Biochemist: The target is the HTH-type transcriptional regulator SarZ: MENQDTPKLENQICFPLYVISKEVTGMYRPFLEELDITYPQYLVMMVLWENEGLTVNQIGEKLFLDSGTLTPLLKRLELKSYLERKRKKEDERVVEVFLTEVGRDLQKLACSIPGKMAEKLSLSEDDLLGLKATVDKILNIIENKK

The starting minibinder is: SRKEEVRAAFAALARIIRSDGLTPEEREDARDFLANMRDRFERYGGDDEGELDFILFMLEDFIDDLLRIIRRRAQ

Structural biologist: Every structure and binding outcome here is a computed prediction, not a measurement.

Biochemist: The first candidate makes the binder replacements D29→E, F33→A and R40→L. D29 forms a salt bridge with target K75, F33 rests on target P72, and R40 pairs with target D66. Is complex formation favoured or disfavoured?

Structural biologist: Disfavoured, in the prediction. No reliable pose emerges; losing an aromatic contact and a charge pair together may be responsible.

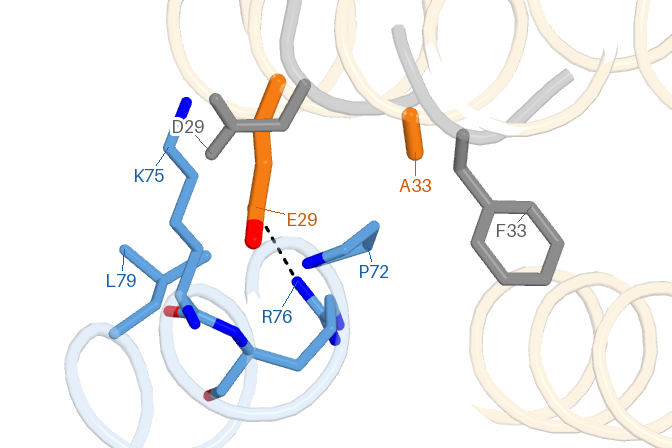
D29→E and F33→A near target P72, K75 and R76, with old side chains gray, new ones orange and target residues blue. These views use one predicted model apiece and draw its polar contacts as dashes; the text goes by what most predictions agree on, which may be fewer bonds.

Biochemist: Do R2→L and F33→L sacrifice predicted binding strength? R2 hydrogen-bonds to target Y18, and F33 covers target P72.

Structural biologist: Yes, predicted strength drops, and the placement is uncertain. Leucine can reproduce neither the hydrogen bond nor the flat ring, which could matter.

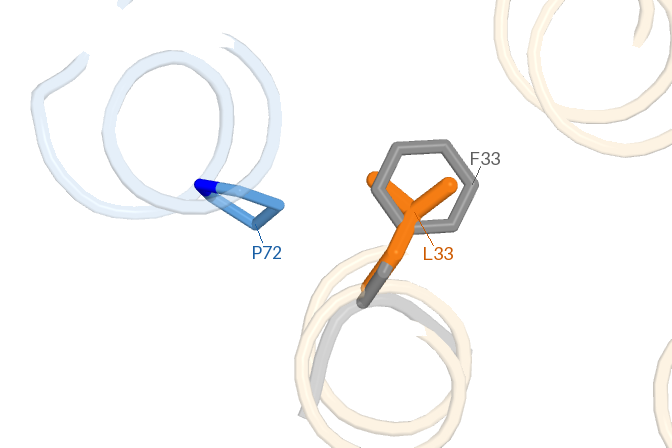
F33→L beside target P72.

Biochemist: Next come E25→F, N36→T and R68→A. E25 grazes target L79, N36 hydrogen-bonds to target T69, and R68 pairs with target D36. Better or worse?

Structural biologist: Predicted worse than the starting design, without a dependable pose. The shorter residues at 36 and 68 may fall short of their polar partners.

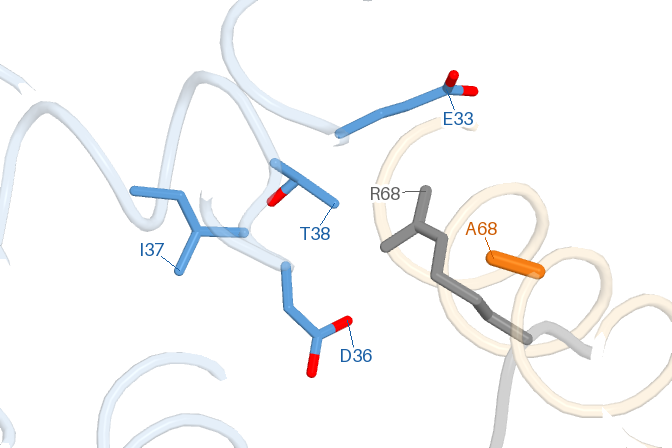
R68→A near target E33 and D36.

Biochemist: What's the verdict on D53→M, D65→S and R68→K? D53 hydrogen-bonds to target Y18, D65 engages target Q41, R76 and K80, and R68 bridges to target D36.

Structural biologist: Unfavourable, with weaker predicted binding and unresolved contacts. I suspect serine cannot sustain the charged network around binder D65.

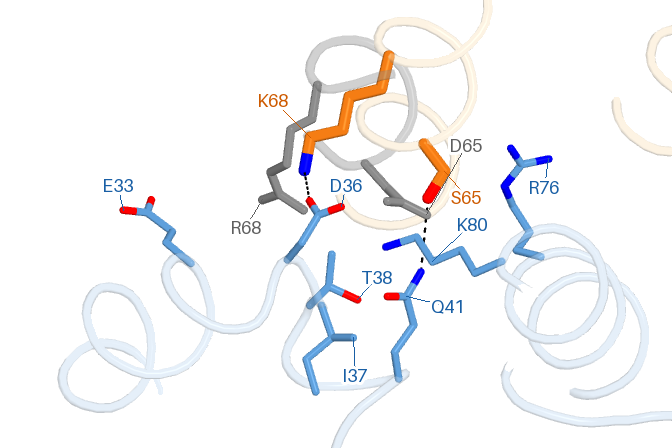
D65→S and R68→K near target D36, Q41, R76 and K80.

Biochemist: Is modelled binding diminished with E25→R, D64→S and L66→P? E25 and L66 only brush target L79 and R76, respectively, while D64 pairs with target R29.

Structural biologist: Yes, in the model, which cannot place this binder securely. Proline probably disrupts the third helix, and serine gives up a charge.

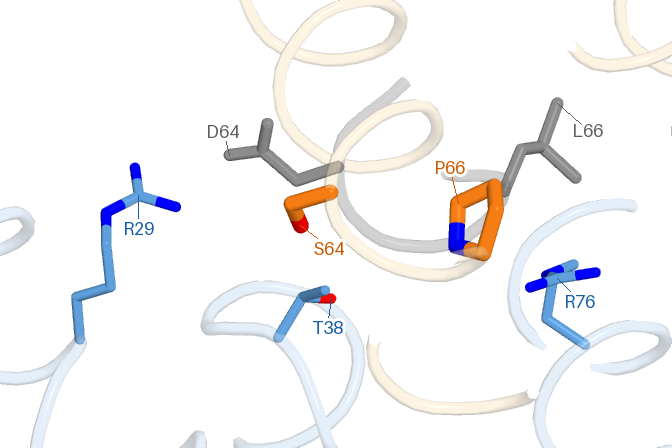
D64→S and L66→P near target R29 and R76.

Biochemist: Binder R68 and R72 both pair with target D36. Do R68→D and R72→Q favour complex formation?

Structural biologist: They are predicted to disfavour it. The pose is unsettled, but an acid and a neutral amide seem poor partners for that aspartate.

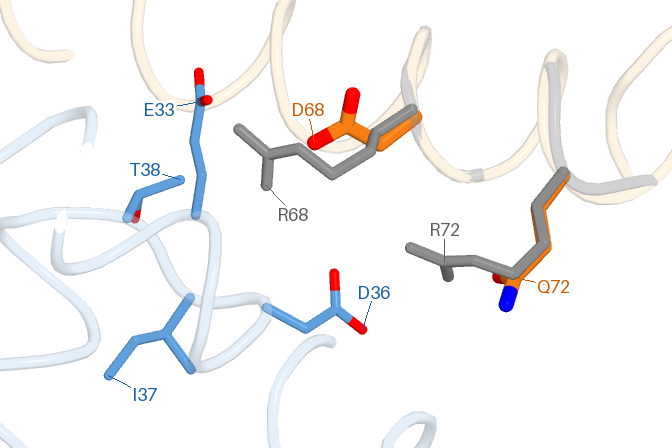
R68→D and R72→Q near target E33 and D36, overlaid on the earlier design's pose.

Biochemist: Do R40→K and F57→M sacrifice computed strength? R40 pairs with target D66, and F57 lies against target T25, Y39 and P40.

Structural biologist: No, predicted strength is about preserved, though the pose is doubtful. Keeping a positive charge and a hydrophobic side chain may suffice. The starting design remains the best so far.

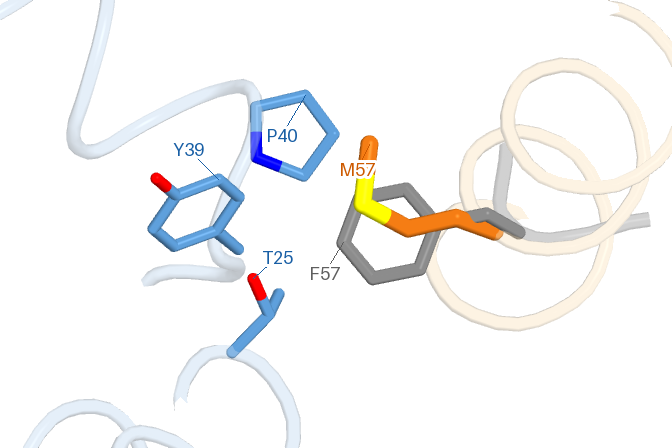
F57→M beside target T25, Y39 and P40.

Biochemist: Is the candidate with F10→A, N36→H and D61→Y predicted to bind better or worse? F10 has no stable target contact, N36 touches target G68 and T69, and D61 sits against target T38 and P40.

Structural biologist: Far better, by prediction, making this the best design so far. Binder H36 hydrogen-bonds to target D66 and T69, including the latter's backbone. Y61 spreads across target T25, T38, Y39 and P40, an uncharged patch that plausibly prefers a ring to an acid. A10 stays off the interface. All three carry forward, with credit unassigned.

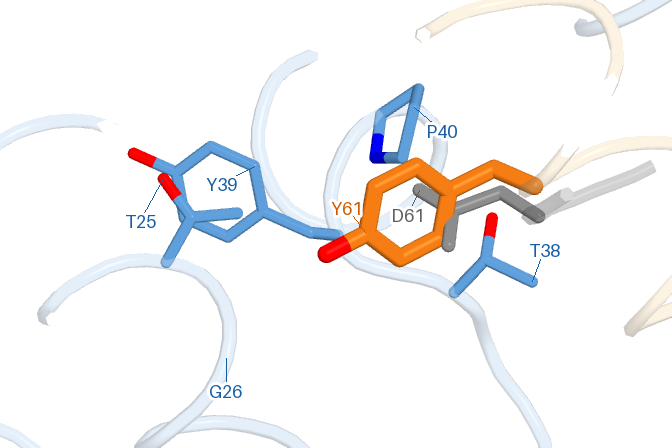
D61→Y among target T25, T38, Y39 and P40.

Biochemist: On that background, what's the verdict on D53→T, F54→V and F62→V? D53 touches target Y18, F54 target L65 and T69, and F62 target P72 and R76.

Structural biologist: Unfavourable: predicted binding is far weaker, with no trustworthy pose. Valines probably leave gaps where the rings were.

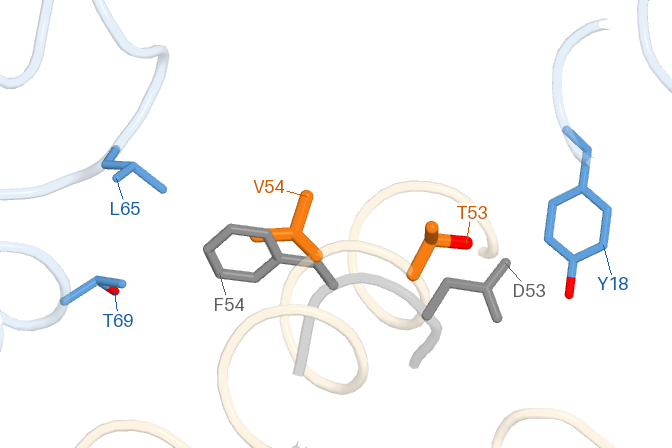
F54→V and D53→T near target Y18, L65 and T69.

Biochemist: Is predicted binding diminished with D32→E and D53→R? D32 skims target K75, and D53 leans on target Y18.

Structural biologist: No, it is predicted to be about the same. E32 gains a salt bridge to target K75, and R53 still meets target Y18, suggesting that either charge fits there. Neither replacement is kept.

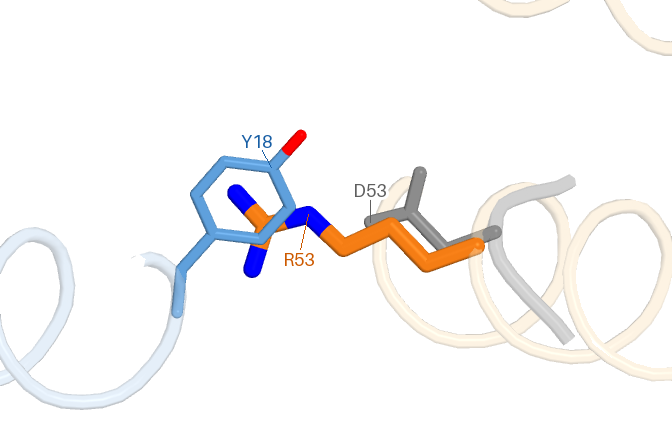
D53→R beside target Y18.

Biochemist: Do E25→D, E26→K and M37→S favour the complex? E25 contacts target L79, E26 pairs with target R76, and M37 rests on target T69.

Structural biologist: The model strongly disfavours it and finds no firm placement. Lysine may repel target R76, while the shorter residues may lose their packing.

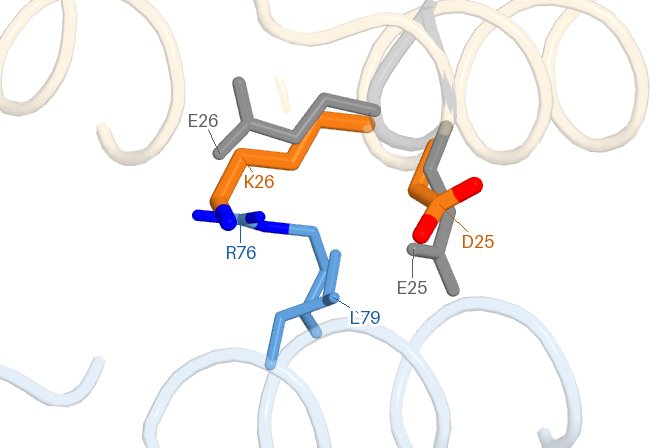
E26→K and E25→D near target R76 and L79, overlaid on the earlier design's pose.

Biochemist: M58 touches target P40, T69 and L73, and D64 pairs with target R29. Do M58→I and D64→W sacrifice modelled strength?

Structural biologist: Yes, a great deal of predicted strength. I58 retains only target T69, and binder M37 loses that same partner. W64 lies against target R29 and E33 without a salt bridge. Shorter reach and lost charge could both contribute.

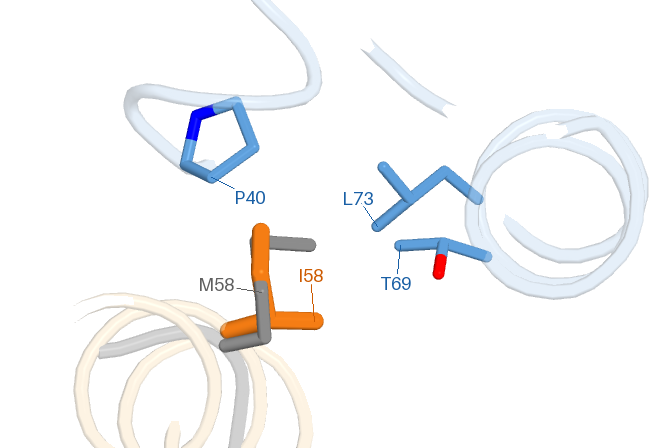
M58→I near target P40, T69 and L73.

Biochemist: Better or worse with F33→I, H36→K and D65→Q? F33 covers target P72, H36 bonds to target D66 and T69, and D65 bridges target R76 and K80.

Structural biologist: Predicted far worse than the best design so far. The contacts are uncertain, but neutral glutamine cannot form those salt bridges, and lysine may not reproduce histidine's bonding geometry.

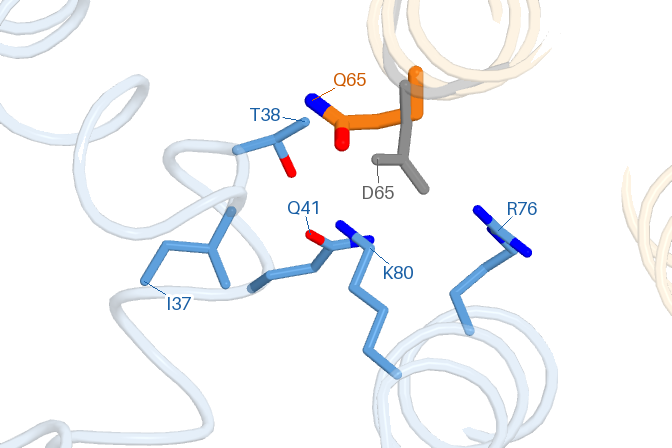
D65→Q near target Q41, R76 and K80, overlaid on the earlier design's pose.

Biochemist: Your verdict on H36→S, F57→W and F62→Y? H36 bonds to target D66 and T69, F57 touches target P40, and F62 spans target P72 and R76.

Structural biologist: Unfavourable, with much weaker modelled binding. S36 merely brushes target G68, W57 keeps target P40, and Y62 loses target P72. Binder D32 gains a bridge to target K75, apparently too little to offset the losses.

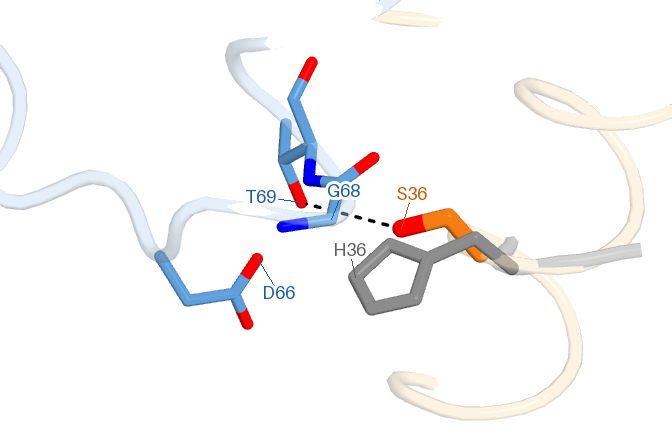
H36→S near target D66, G68 and T69.

Biochemist: Is computed binding diminished with E26→R, D65→M and R72→E? E26 pairs with target R76, D65 with target R76 and K80, and R72 with target D36.

Structural biologist: Yes, greatly, in the prediction, and no credible pose appears. Each replacement removes or reverses a complementary charge, the likely cause.

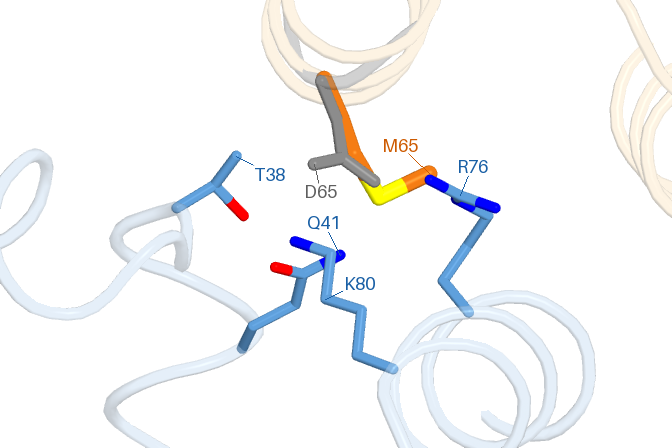
D65→M near target Q41, R76 and K80, overlaid on the earlier design's pose.

Biochemist: Is complex formation favoured by D29→E, D64→E and R72→E? The old residues pair with target K75, R29 and D36, respectively.

Structural biologist: It is computed to be strongly disfavoured. E29 touches target K75 without the bridge, and binder F62 leaves target P72. E64 keeps its bridge, though close to target E33. E72 now faces acidic target D36, so repulsion is a reasonable suspect.

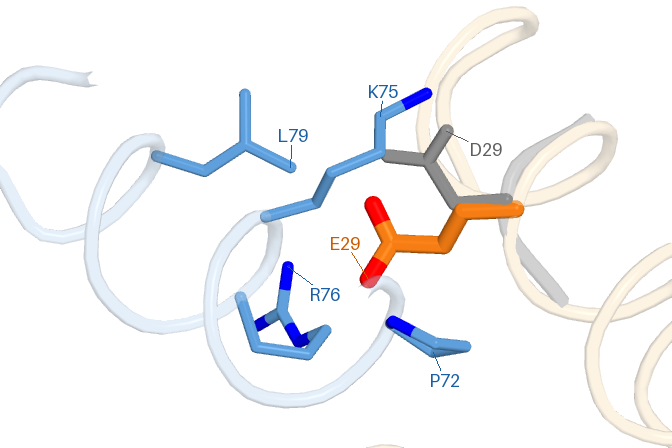
D29→E near target P72, K75 and R76.

Biochemist: Are D29→S, F54→V and D64→S expected to sacrifice strength? D29 and D64 pair with target K75 and R29, and F54 contacts target L65 and T69.

Structural biologist: Yes, predicted strength falls sharply. Both salt bridges disappear and V54 makes no lasting contact. A new hydrogen bond from binder R40 to target T69 seems not to compensate.

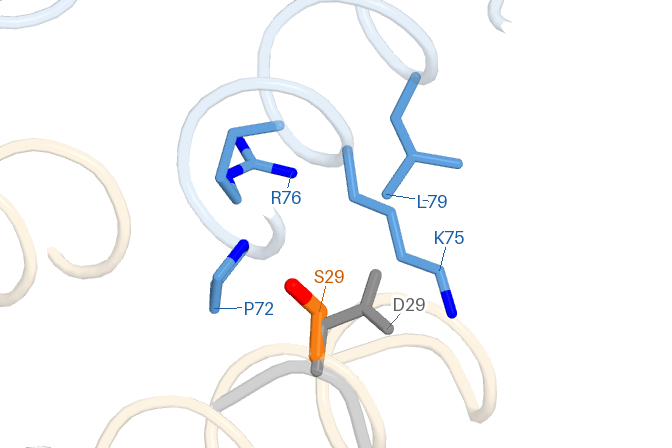
D29→S near target P72, K75 and R76.

Biochemist: Is the candidate with D53→R, F62→W and I69→L predicted to bind better or worse? D53 touches target Y18, F62 spans target P72 and R76, and I69 grazes target R76.

Structural biologist: Better, the model predicts, so all three enter the best design so far. Each keeps its partners, while binder E26 loses its bridge to target R76 and M58 loses target L73. The contacts don't explain the gain. D53→R appeared earlier in a neutral candidate, so I tentatively suspect tryptophan's broader ring.

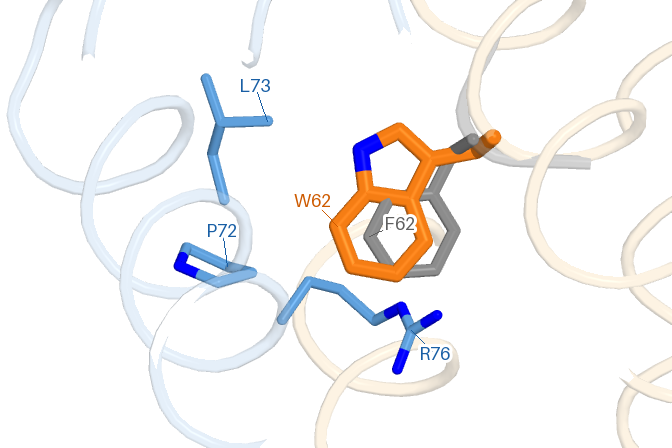
F62→W beside target P72, L73 and R76.

Biochemist: What's the verdict on D29→V and D64→E? D29 now just rests against target K75, and D64 pairs with target R29.

Structural biologist: Favourable: predicted binding improves, and both are kept. V29 contacts target P72, K75 and R76. E64 adds packing to its bridge with target R29, despite nearby target E33, which binder R68 now pairs with. Valine plausibly suits the proline and the hydrocarbon stems of those basic residues. D64→E also appeared in a much poorer candidate, but neither replacement is isolated.

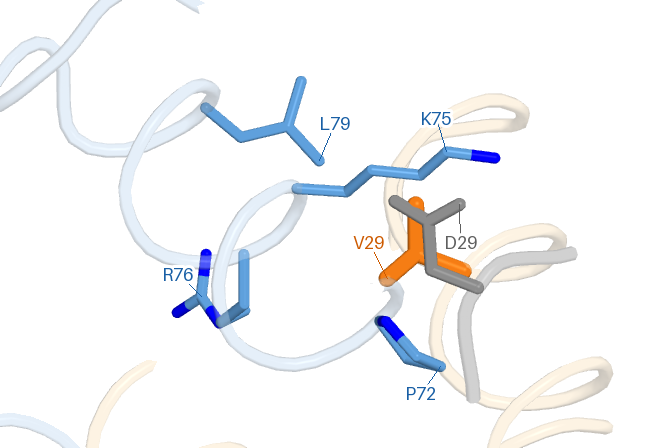
D29→V among target P72, K75 and R76.

Biochemist: Which design is best overall?

Structural biologist: That last candidate, with a confidently modelled interface and far better predicted binding than the start. It carries F10→A, D29→V, N36→H, D53→R, D61→Y, F62→W, D64→E and I69→L: SRKEEVRAAAAALARIIRSDGLTPEEREVARDFLAHMRDRFERYGGDDEGELRFILFMLEYWIEDLLRLIRRRAQ

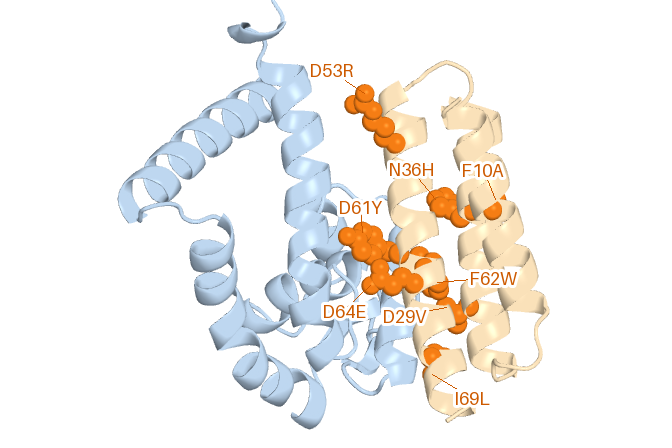
The final complex, with the target pale blue, the binder pale orange and side chains differing from the start as orange spheres.

Biochemist: So what does SarZ want from a binder?

Structural biologist: The predictions favour hydrophobic and aromatic packing from the binder's second and third helices. V29, F33 and W62 gather around target P72; F57, M58 and Y61 around target P40; and F54 covers target L65 and T69, with M37 also on the latter.

They also favour matched polar partners: histidine at binder 36 and a base at 40 for target D66 and T69, an acid at 64 for target R29, aspartate at 65 for target Q41, R76 and K80, and arginines at 68 and 72 for target E33 and D36. Binder 53, against target Y18, appears to tolerate either charge.

Because replacements always come in groups, the warnings are inferences: avoid shrinking the rings at binder 33, 54 and 62, neutralising 64 or 65, making 26 basic or 68 and 72 acidic, and putting proline inside a helix.